A binder at this site had to satisfy an exposed stretch of backbone while covering nonpolar side chains scattered among polar and charged ones. The target was a bacterial tRNA (guanine-N(1)-)-methyltransferase C-terminal domain-containing protein.

Target sequence: MASNLYLGLVHHPVYDKRGEVVTTAVTNFDIHDISRCARTFGLGAFFIITPLESQVQLVERIISHWKQGEGSVYNPTRKESLSLVRISRSIDEADHEISRLHQKKAKRIATGASSYPECIGYGGLQRLLEDRDTPFFLLFGTGWGLTQEVKESSDYVLAPIEGKGYNHLSVRSAVAIILDRLLGERPPHPALSPEGRGKG

Starting 75-residue minibinder: QELDINFDLYEEIYIFSDKDGNDYVLLIGKDGSKMLIKIVIEDGTLYIDSELDVDDYSIYFDGDIIIIEPNSGYQ

Predicted structure:
Amino acid sequence: MASNLYLGLVHHPVYDKRGEVVTTAVTNFDIHDISRCARTFGLGAFFIITPLESQVQLVERIISHWKQGEGSVYNPTRKESLSLVRISRSIDEADHEISRLHQKKAKRIATGASSYPECIGYGGLQRLLEDRDTPFFLLFGTGWGLTQEVKESSDYVLAPIEGKGYNHLSVRSAVAIILDRLLGERPPHPALSPEGRGKG
Amino acid sequence: QELDINFDLYEEIYIFSDKDGNDYVLLIGKDGSKMLIKIVIEDGTLYIDSELDVDDYSIYFDGDIIIIEPNSGYQ
Repeated sequence: MASNLYLGLVHHPVYDKRGEVVTTAVTNFDIHDISRCARTFGLGAFFIITPLESQVQLVERIISHWKQGEGSVYNPTRKESLSLVRISRSIDEADHEISRLHQKKAKRIATGASSYPECIGYGGLQRLLEDRDTPFFLLFGTGWGLTQEVKESSDYVLAPIEGKGYNHLSVRSAVAIILDRLLGERPPHPALSPEGRGKG
Repeated sequence: QELDINFDLYEEIYIFSDKDGNDYVLLIGKDGSKMLIKIVIEDGTLYIDSELDVDDYSIYFDGDIIIIEPNSGYQ
């Protein structure tokens, strides 16, 4: 059980295609799909991270509508998954909330599509997650990815999903694959370990 | 007027901002209809500042990065 694992969908700070820092759009597809993944794998919460007060208020209104309006009357599973959604104005704010809840500093884990020096592999992260007293905060970047500063300030960077010449997964797909690799009941594959190590 | 939208009527909902700090919602219905609204927040309450004619704007998507520009053409 992974009640000590939390997920952050980072709308800022992320890069655009030119390497400039931007705030991305919040979409209903991400909210619904990622909350269902988080509920399925038993995460503690799913944080939507945006610094814009209007986006915070809009997302809260929309989620409240889906939980308590006509949608939630006949879709109790949607209400259950959406109960895990939190909104925070920054990674630090979400981190502080998680750390306070567990009375222990959270460990941040950045993700990305590119290889990164000294990445932790999936097997390594699985072993870290066995320390159920420590909360872990898994960060996914929207846009063109988490900034260098976010990766550098994180406790770990998780190895990317290895592709066969194509590695442009949507964030929703990346979340689903990574959560299944970390929390799914599947033995390590002999040909490629969960660490994904090209360096070894 | 205060924001009062039945979000269950829409297949796609995009919440985004331009570089000038304007906030927008683009709503796309199951029938393909589009509603573009500009939002303001005042004392913790969301208001519809204006409902924009979507045909007066160019909206460009690069994944979850959305750019909105008013059309400059003489149409």

All structures and binding effects here were computed, and would need experiments to confirm them.

The binder's first strand hydrogen-bonded to the backbone of target Val26 and Asn28, other strands covered the helix around target Leu58, and binder residues 62–66 met neighbouring loops. Each candidate was made from the baseline, the best design up to that point.

## Candidate 1

Leu3→Lys, Phe7→Ser and Ile39→Lys were predicted to make binding far worse. In the baseline, Phe7 rested on target Ile62 and His65, Ile39 covered target Leu58, and Leu3's backbone bonded to target Arg61. No reliable complex emerged, perhaps because polar side chains replaced the helix's nonpolar cover.

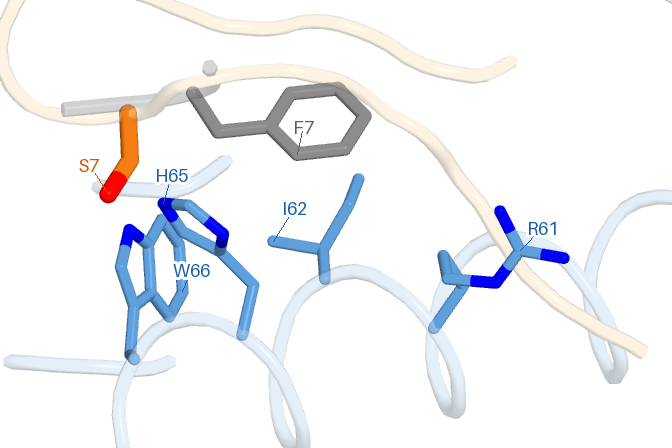
Phe7→Ser laid onto the baseline pose, with the old side chain gray, the new one orange, and target Arg61, Ile62, His65 and Trp66 blue. Each close-up shows one of several predicted models, with close polar atoms joined by dashes; a bond that most other predictions lack is treated as absent in the text.

## Candidate 2

With Leu3→Val, Glu11→Asp and Ile65→Lys, predicted association was strongly disfavored, and the binder's placement was uncertain. Leu3 and Glu11 had bonded through backbone atoms, which their replacements retained. That cast suspicion on losing Ile65's packing against target Asp16, Val22 and Gly143, though this mutation was not isolated.

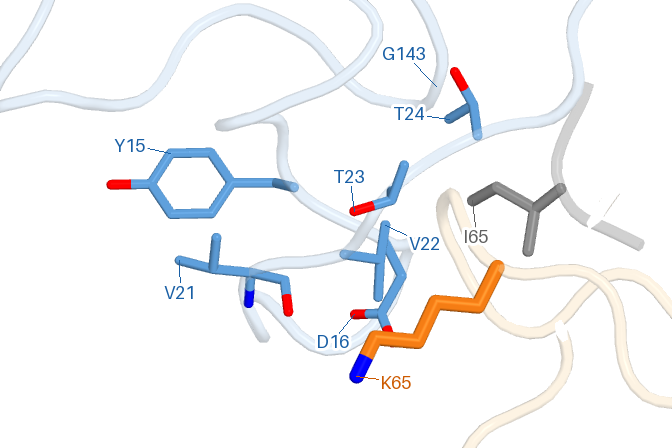
Ile65→Lys overlaid on the baseline pose, near target Asp16, Val22 and Gly143.

## Candidate 3

Phe7→His, Glu12→Lys and Leu46→Glu amounted to a large predicted setback, with no dependable pose. Phe7 had touched target Ile62 and His65, Glu12 target Phe29, and Leu46 target Gln57 and Leu58. Burying a carboxylate against leucine is generally costly, but any of the three could have contributed.

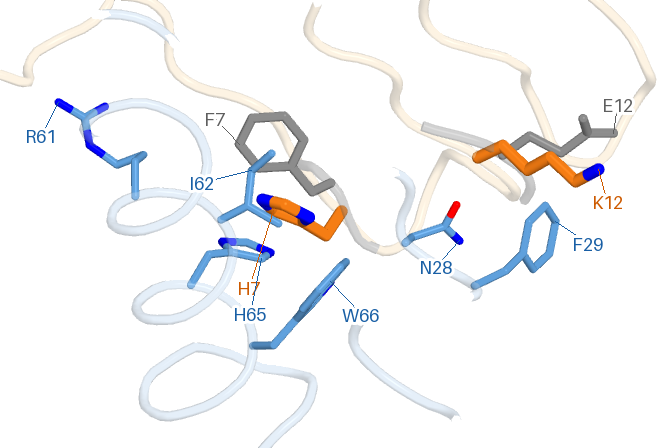
Phe7→His and Glu12→Lys overlaid on the baseline pose, near target Phe29, Ile62 and His65.

## Candidate 4

Phe7→Gln, Glu12→Lys and Ile65→Ala made modelled binding much poorer. They removed an aromatic ring beside target Ile62, reversed a charge beside target Phe29 and shortened the side chain on target Val22. Lost packing was a plausible cause, although the complex was too uncertain to inspect.

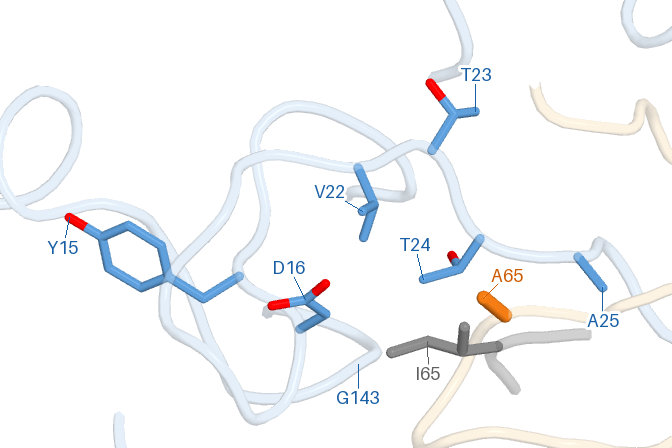
Ile65→Ala overlaid on the baseline pose, near target Asp16, Val22 and Gly143.

## Candidate 5

For the binder carrying Glu12→Arg, Tyr14→Phe and Ile65→Arg, computed association fell far below the baseline. Glu12 and Tyr14 had lain against target Phe29 and Thr27, respectively. No trustworthy arrangement was found; long, charged arginine may have suited Ile65's place on target Val22 poorly.

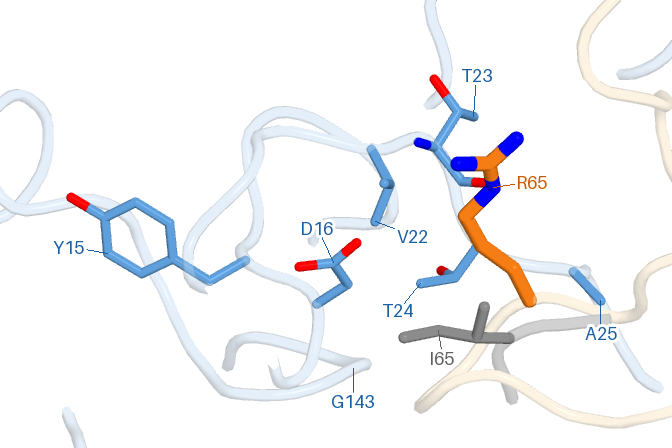
Ile65→Arg overlaid on the baseline pose, near target Asp16, Val22 and Gly143.

## Candidate 6

Gly63→Arg was a predicted improvement and became the baseline. Glycine had made no lasting contact, whereas arginine lay against target Gly143 and Trp144 and hydrogen-bonded to target His168 and the Gly143 backbone. Its reach and hydrogen-bond donors probably explained the gain.

Elsewhere, binder Asp8 replaced Asn6 as the partner of target His65, and Ile13's backbone gained a bond to target Thr27. Binder Ile13 and Ile15 lost their packing on target Trp66 and Ile62, respectively.

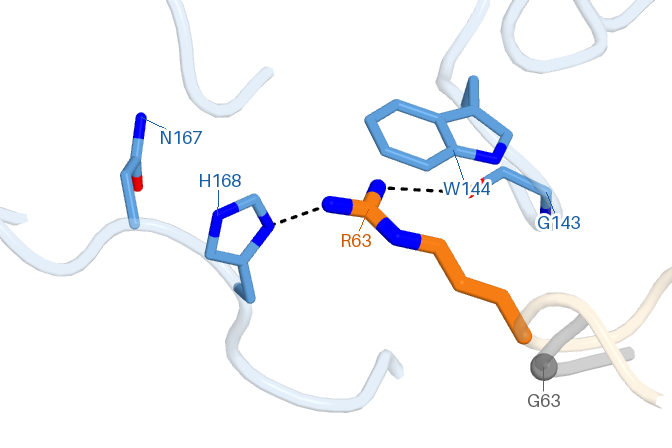
Gly63→Arg with target Gly143, Trp144, Asn167 and His168.

## Candidate 7

Leu46→Val left predicted binding about the same, so the baseline stood. The shorter side chain still reached target Gln57 and Leu58, suggesting that leucine's extra carbon was dispensable. A new salt bridge between binder Glu2 and target Arg61 brought no evident net benefit.

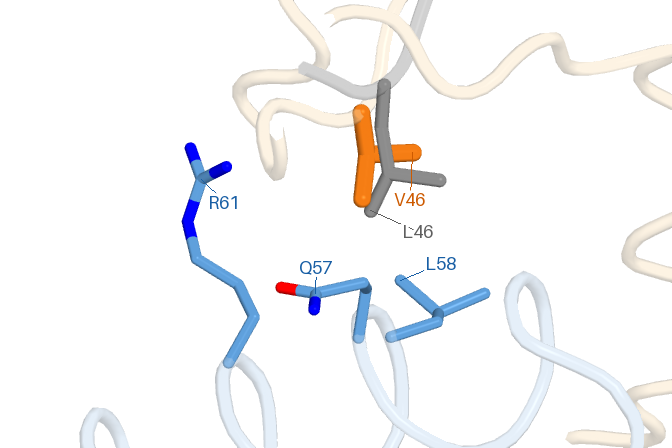
Leu46→Val with target Gln57, Leu58 and Arg61.

## Candidate 8

With Ser17→Gln, modelled association was on par with the baseline, which was retained. Serine had only grazed target Leu52 and Ser54, while glutamine settled against Leu52. That added contact alone was apparently worth little.

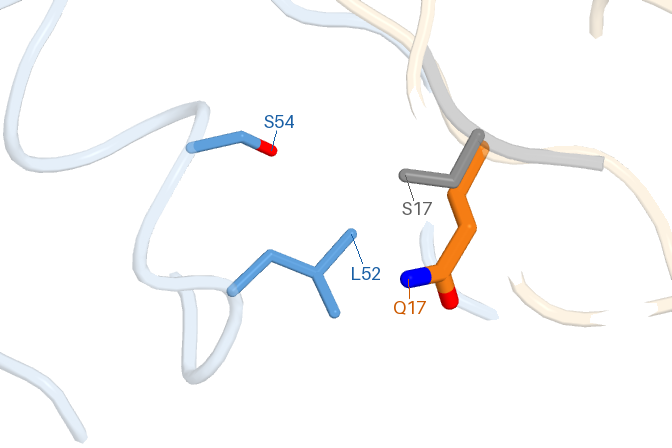
Ser17→Gln with target Leu52 and Ser54.

## Candidate 9

Ile41→Asn was a large computed setback. In the baseline, Ile41 leaned on target Glu53 and Ser54; the mutant could not be placed reliably. Even polar residues offer carbon surface for packing, and an amide that prefers water probably covered it poorly or unsettled the binder's own strand.

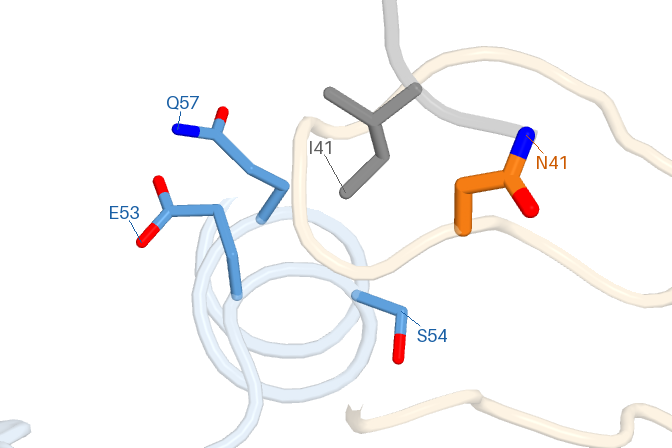
Ile41→Asn overlaid on the baseline pose, near target Glu53, Ser54 and Gln57.

## Candidate 10

Ile15→Phe, Phe16→Val and Asp23→Lys were predicted to weaken binding greatly. Ile15 had paired with target Val26's backbone and touched target Gln55 and Leu58, Phe16 had covered target Ala25, and Asp23 had bonded to target Ser54. No credible pose remained, so the reshaped strand and the charge reversal both stayed suspect.

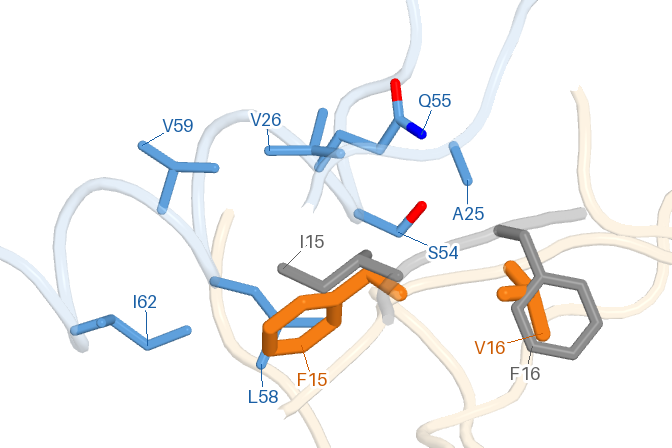
Ile15→Phe and Phe16→Val overlaid on the baseline pose, near target Ala25, Val26, Gln55 and Leu58.

## Candidate 11

With Asp23→His, predicted association was disfavored relative to the baseline. Histidine kept both the hydrogen bond and the packing with target Ser54, so the contacts did not explain the decline. Aspartate's charge or smaller size may have mattered.

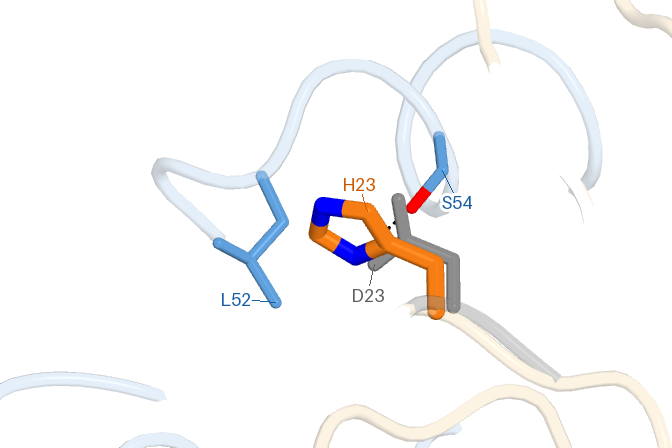
Asp23→His with target Leu52 and Ser54.

## Candidate 12

Ile13→Tyr came out as a modelled setback. Tyrosine stayed paired with target Asn28 and reached target Ile62, while other binder residues gained packing on target Val26, Leu58 and Trp66. However, position 13's backbone bond to target Thr27 disappeared, suggesting that the bulky ring disturbed the strand's alignment.

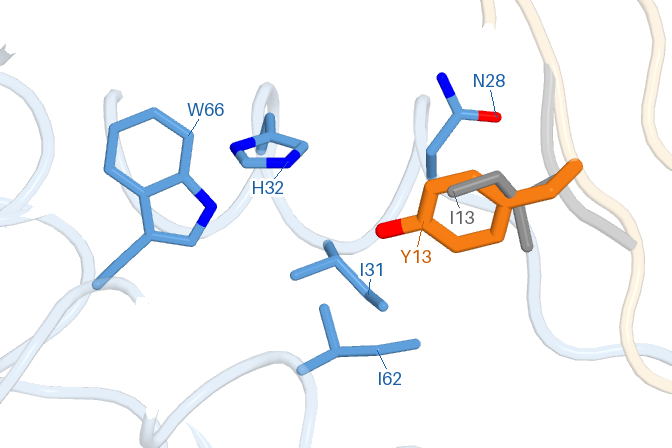
Ile13→Tyr with target Asn28, Ile62 and Trp66.

## Candidate 13

Ile13→Met made computed binding worse. Like tyrosine, methionine reached target Ile62 and kept the bonds to target Asn28, but lost the one to target Thr27. Both results suggested that β-branched isoleucine, which favors strand geometry, was worth more than added packing.

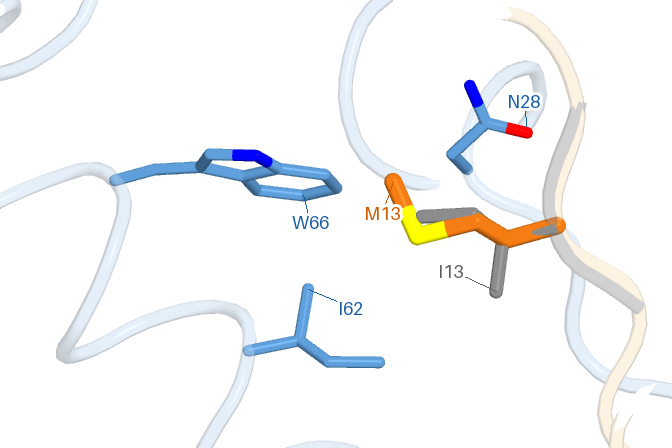
Ile13→Met with target Asn28, Ile62 and Trp66.

## Candidate 14

For the binder carrying Ser17→Met, association was predicted to be less favorable. Methionine pressed against target Leu52, which serine had merely brushed. Glutamine had made the same contact without a penalty, so that contact did not account for the loss.

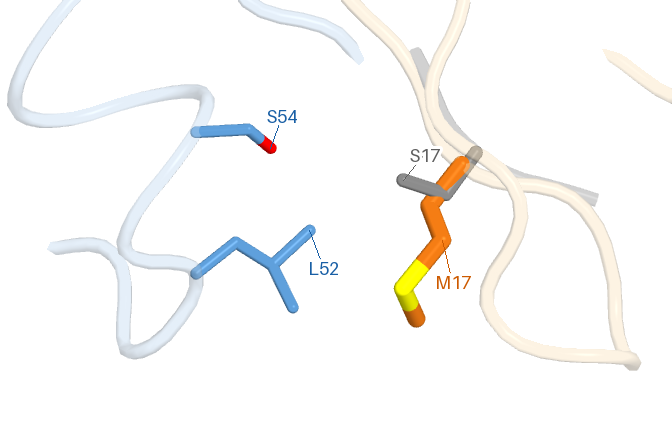
Ser17→Met with target Leu52 and Ser54.

## Candidate 15

Leu3→Asn, Asp64→Trp and Ile65→Met were a large predicted setback. Trp64 kept the backbone pairing with target Ala25, reached target Val171, and replaced a like-charge approach to target Asp30 with a hydrogen bond. Yet positions 64 and 65 lost, respectively, their hydrogen bond and packing with target Gly143, and Asn3 scarcely met target Arg61.

Binder Asp62 also let go of target Trp144, and Asp8 lost its bond to target His65. These losses probably outweighed the gains, though no single mutation could be blamed.

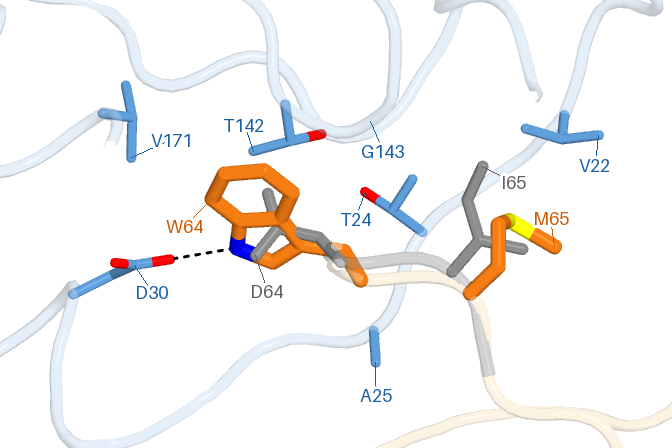
Asp64→Trp and Ile65→Met with target Val22, Asp30, Gly143 and Val171.

## Candidate 16

Ile65→Tyr made predicted binding far worse and left no well-defined complex. Isoleucine had fitted among target Asp16, Val22 and Gly143, where a large, rigid ring probably lacked room. This single mutation supported the sensitivity suggested by the combinations that altered position 65.

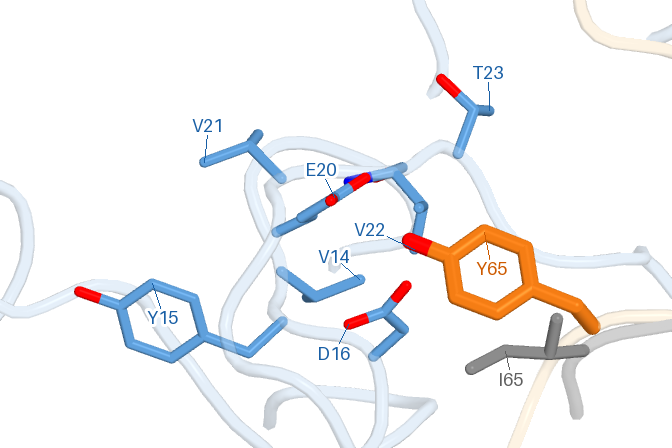
Ile65→Tyr overlaid on the baseline pose, near target Tyr15, Asp16 and Val22.

## Candidate 17

With Ser17→Gln, Ile41→Val and Leu46→Val, computed association was favored over the baseline, and all three were carried forward. Gln17 lay against target Leu52, Val41 retained target Glu53 and Ser54, and Val46 kept target Leu58 but left Gln57. Binder Leu3 and Asp8 gained packing on target Leu58 and Trp66, respectively.

Gln17 and Val46 had each been neutral alone, so the gain came from Val41 or from the combination. Unlike asparagine, valine preserved nonpolar branching at position 41, and the smaller side chains may have allowed a closer fit.

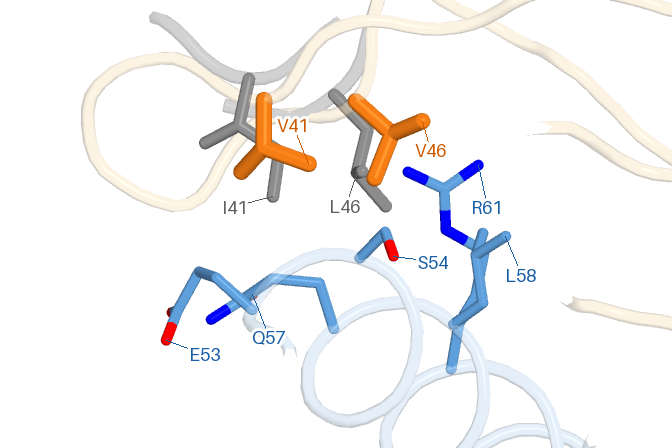
Ile41→Val and Leu46→Val with target Glu53, Ser54, Gln57 and Leu58.

## Candidate 18

Glu11→Leu was predicted to be neutral and was not kept. Position 11 bonded to target Asn28 through its backbone either way, which probably explained the tolerance. Binder Phe7 gained packing on target Leu58, while Arg63 lost its packing on target Gly143.

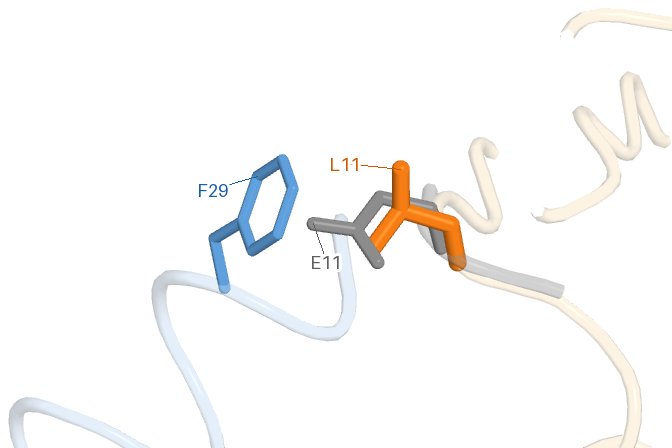
Glu11→Leu with target Phe29.

## The resulting design

The best design carried Ser17→Gln, Ile41→Val, Leu46→Val and Gly63→Arg. It was predicted to bind far better than the start, with a confidently modelled interface.

Final sequence: QELDINFDLYEEIYIFQDKDGNDYVLLIGKDGSKMLIKIVVEDGTVYIDSELDVDDYSIYFDRDIIIIEPNSGYQ

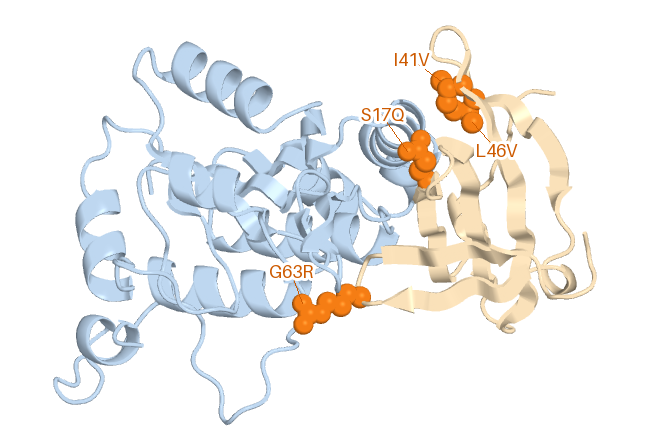
The final complex, with the target pale blue, the binder pale orange and side chains that differ from the start as orange spheres.

## What the target wanted

The predictions favored a binder strand paired with the backbone of target Val26 and Asn28, with isoleucine preferred at position 13. Along the target helix, they favored small, branched, nonpolar residues at binder positions 41 and 46, combined with Gln17, and aspartate over histidine at 23. Binder Phe7, Ile15 and Phe16 supplied further nonpolar cover, though they were only tested in combinations. At the target's Gly143–Trp144 loop, the preferred binder had a long hydrogen-bond donor, Arg63, between Asp62 and Asp64, followed by compact, nonpolar Ile65.

The predictions argued against a polar amide at binder position 41, an aromatic ring at 65, longer side chains at 13 and methionine at 17. Added packing was a poor trade wherever it cost existing hydrogen bonds involving the backbone.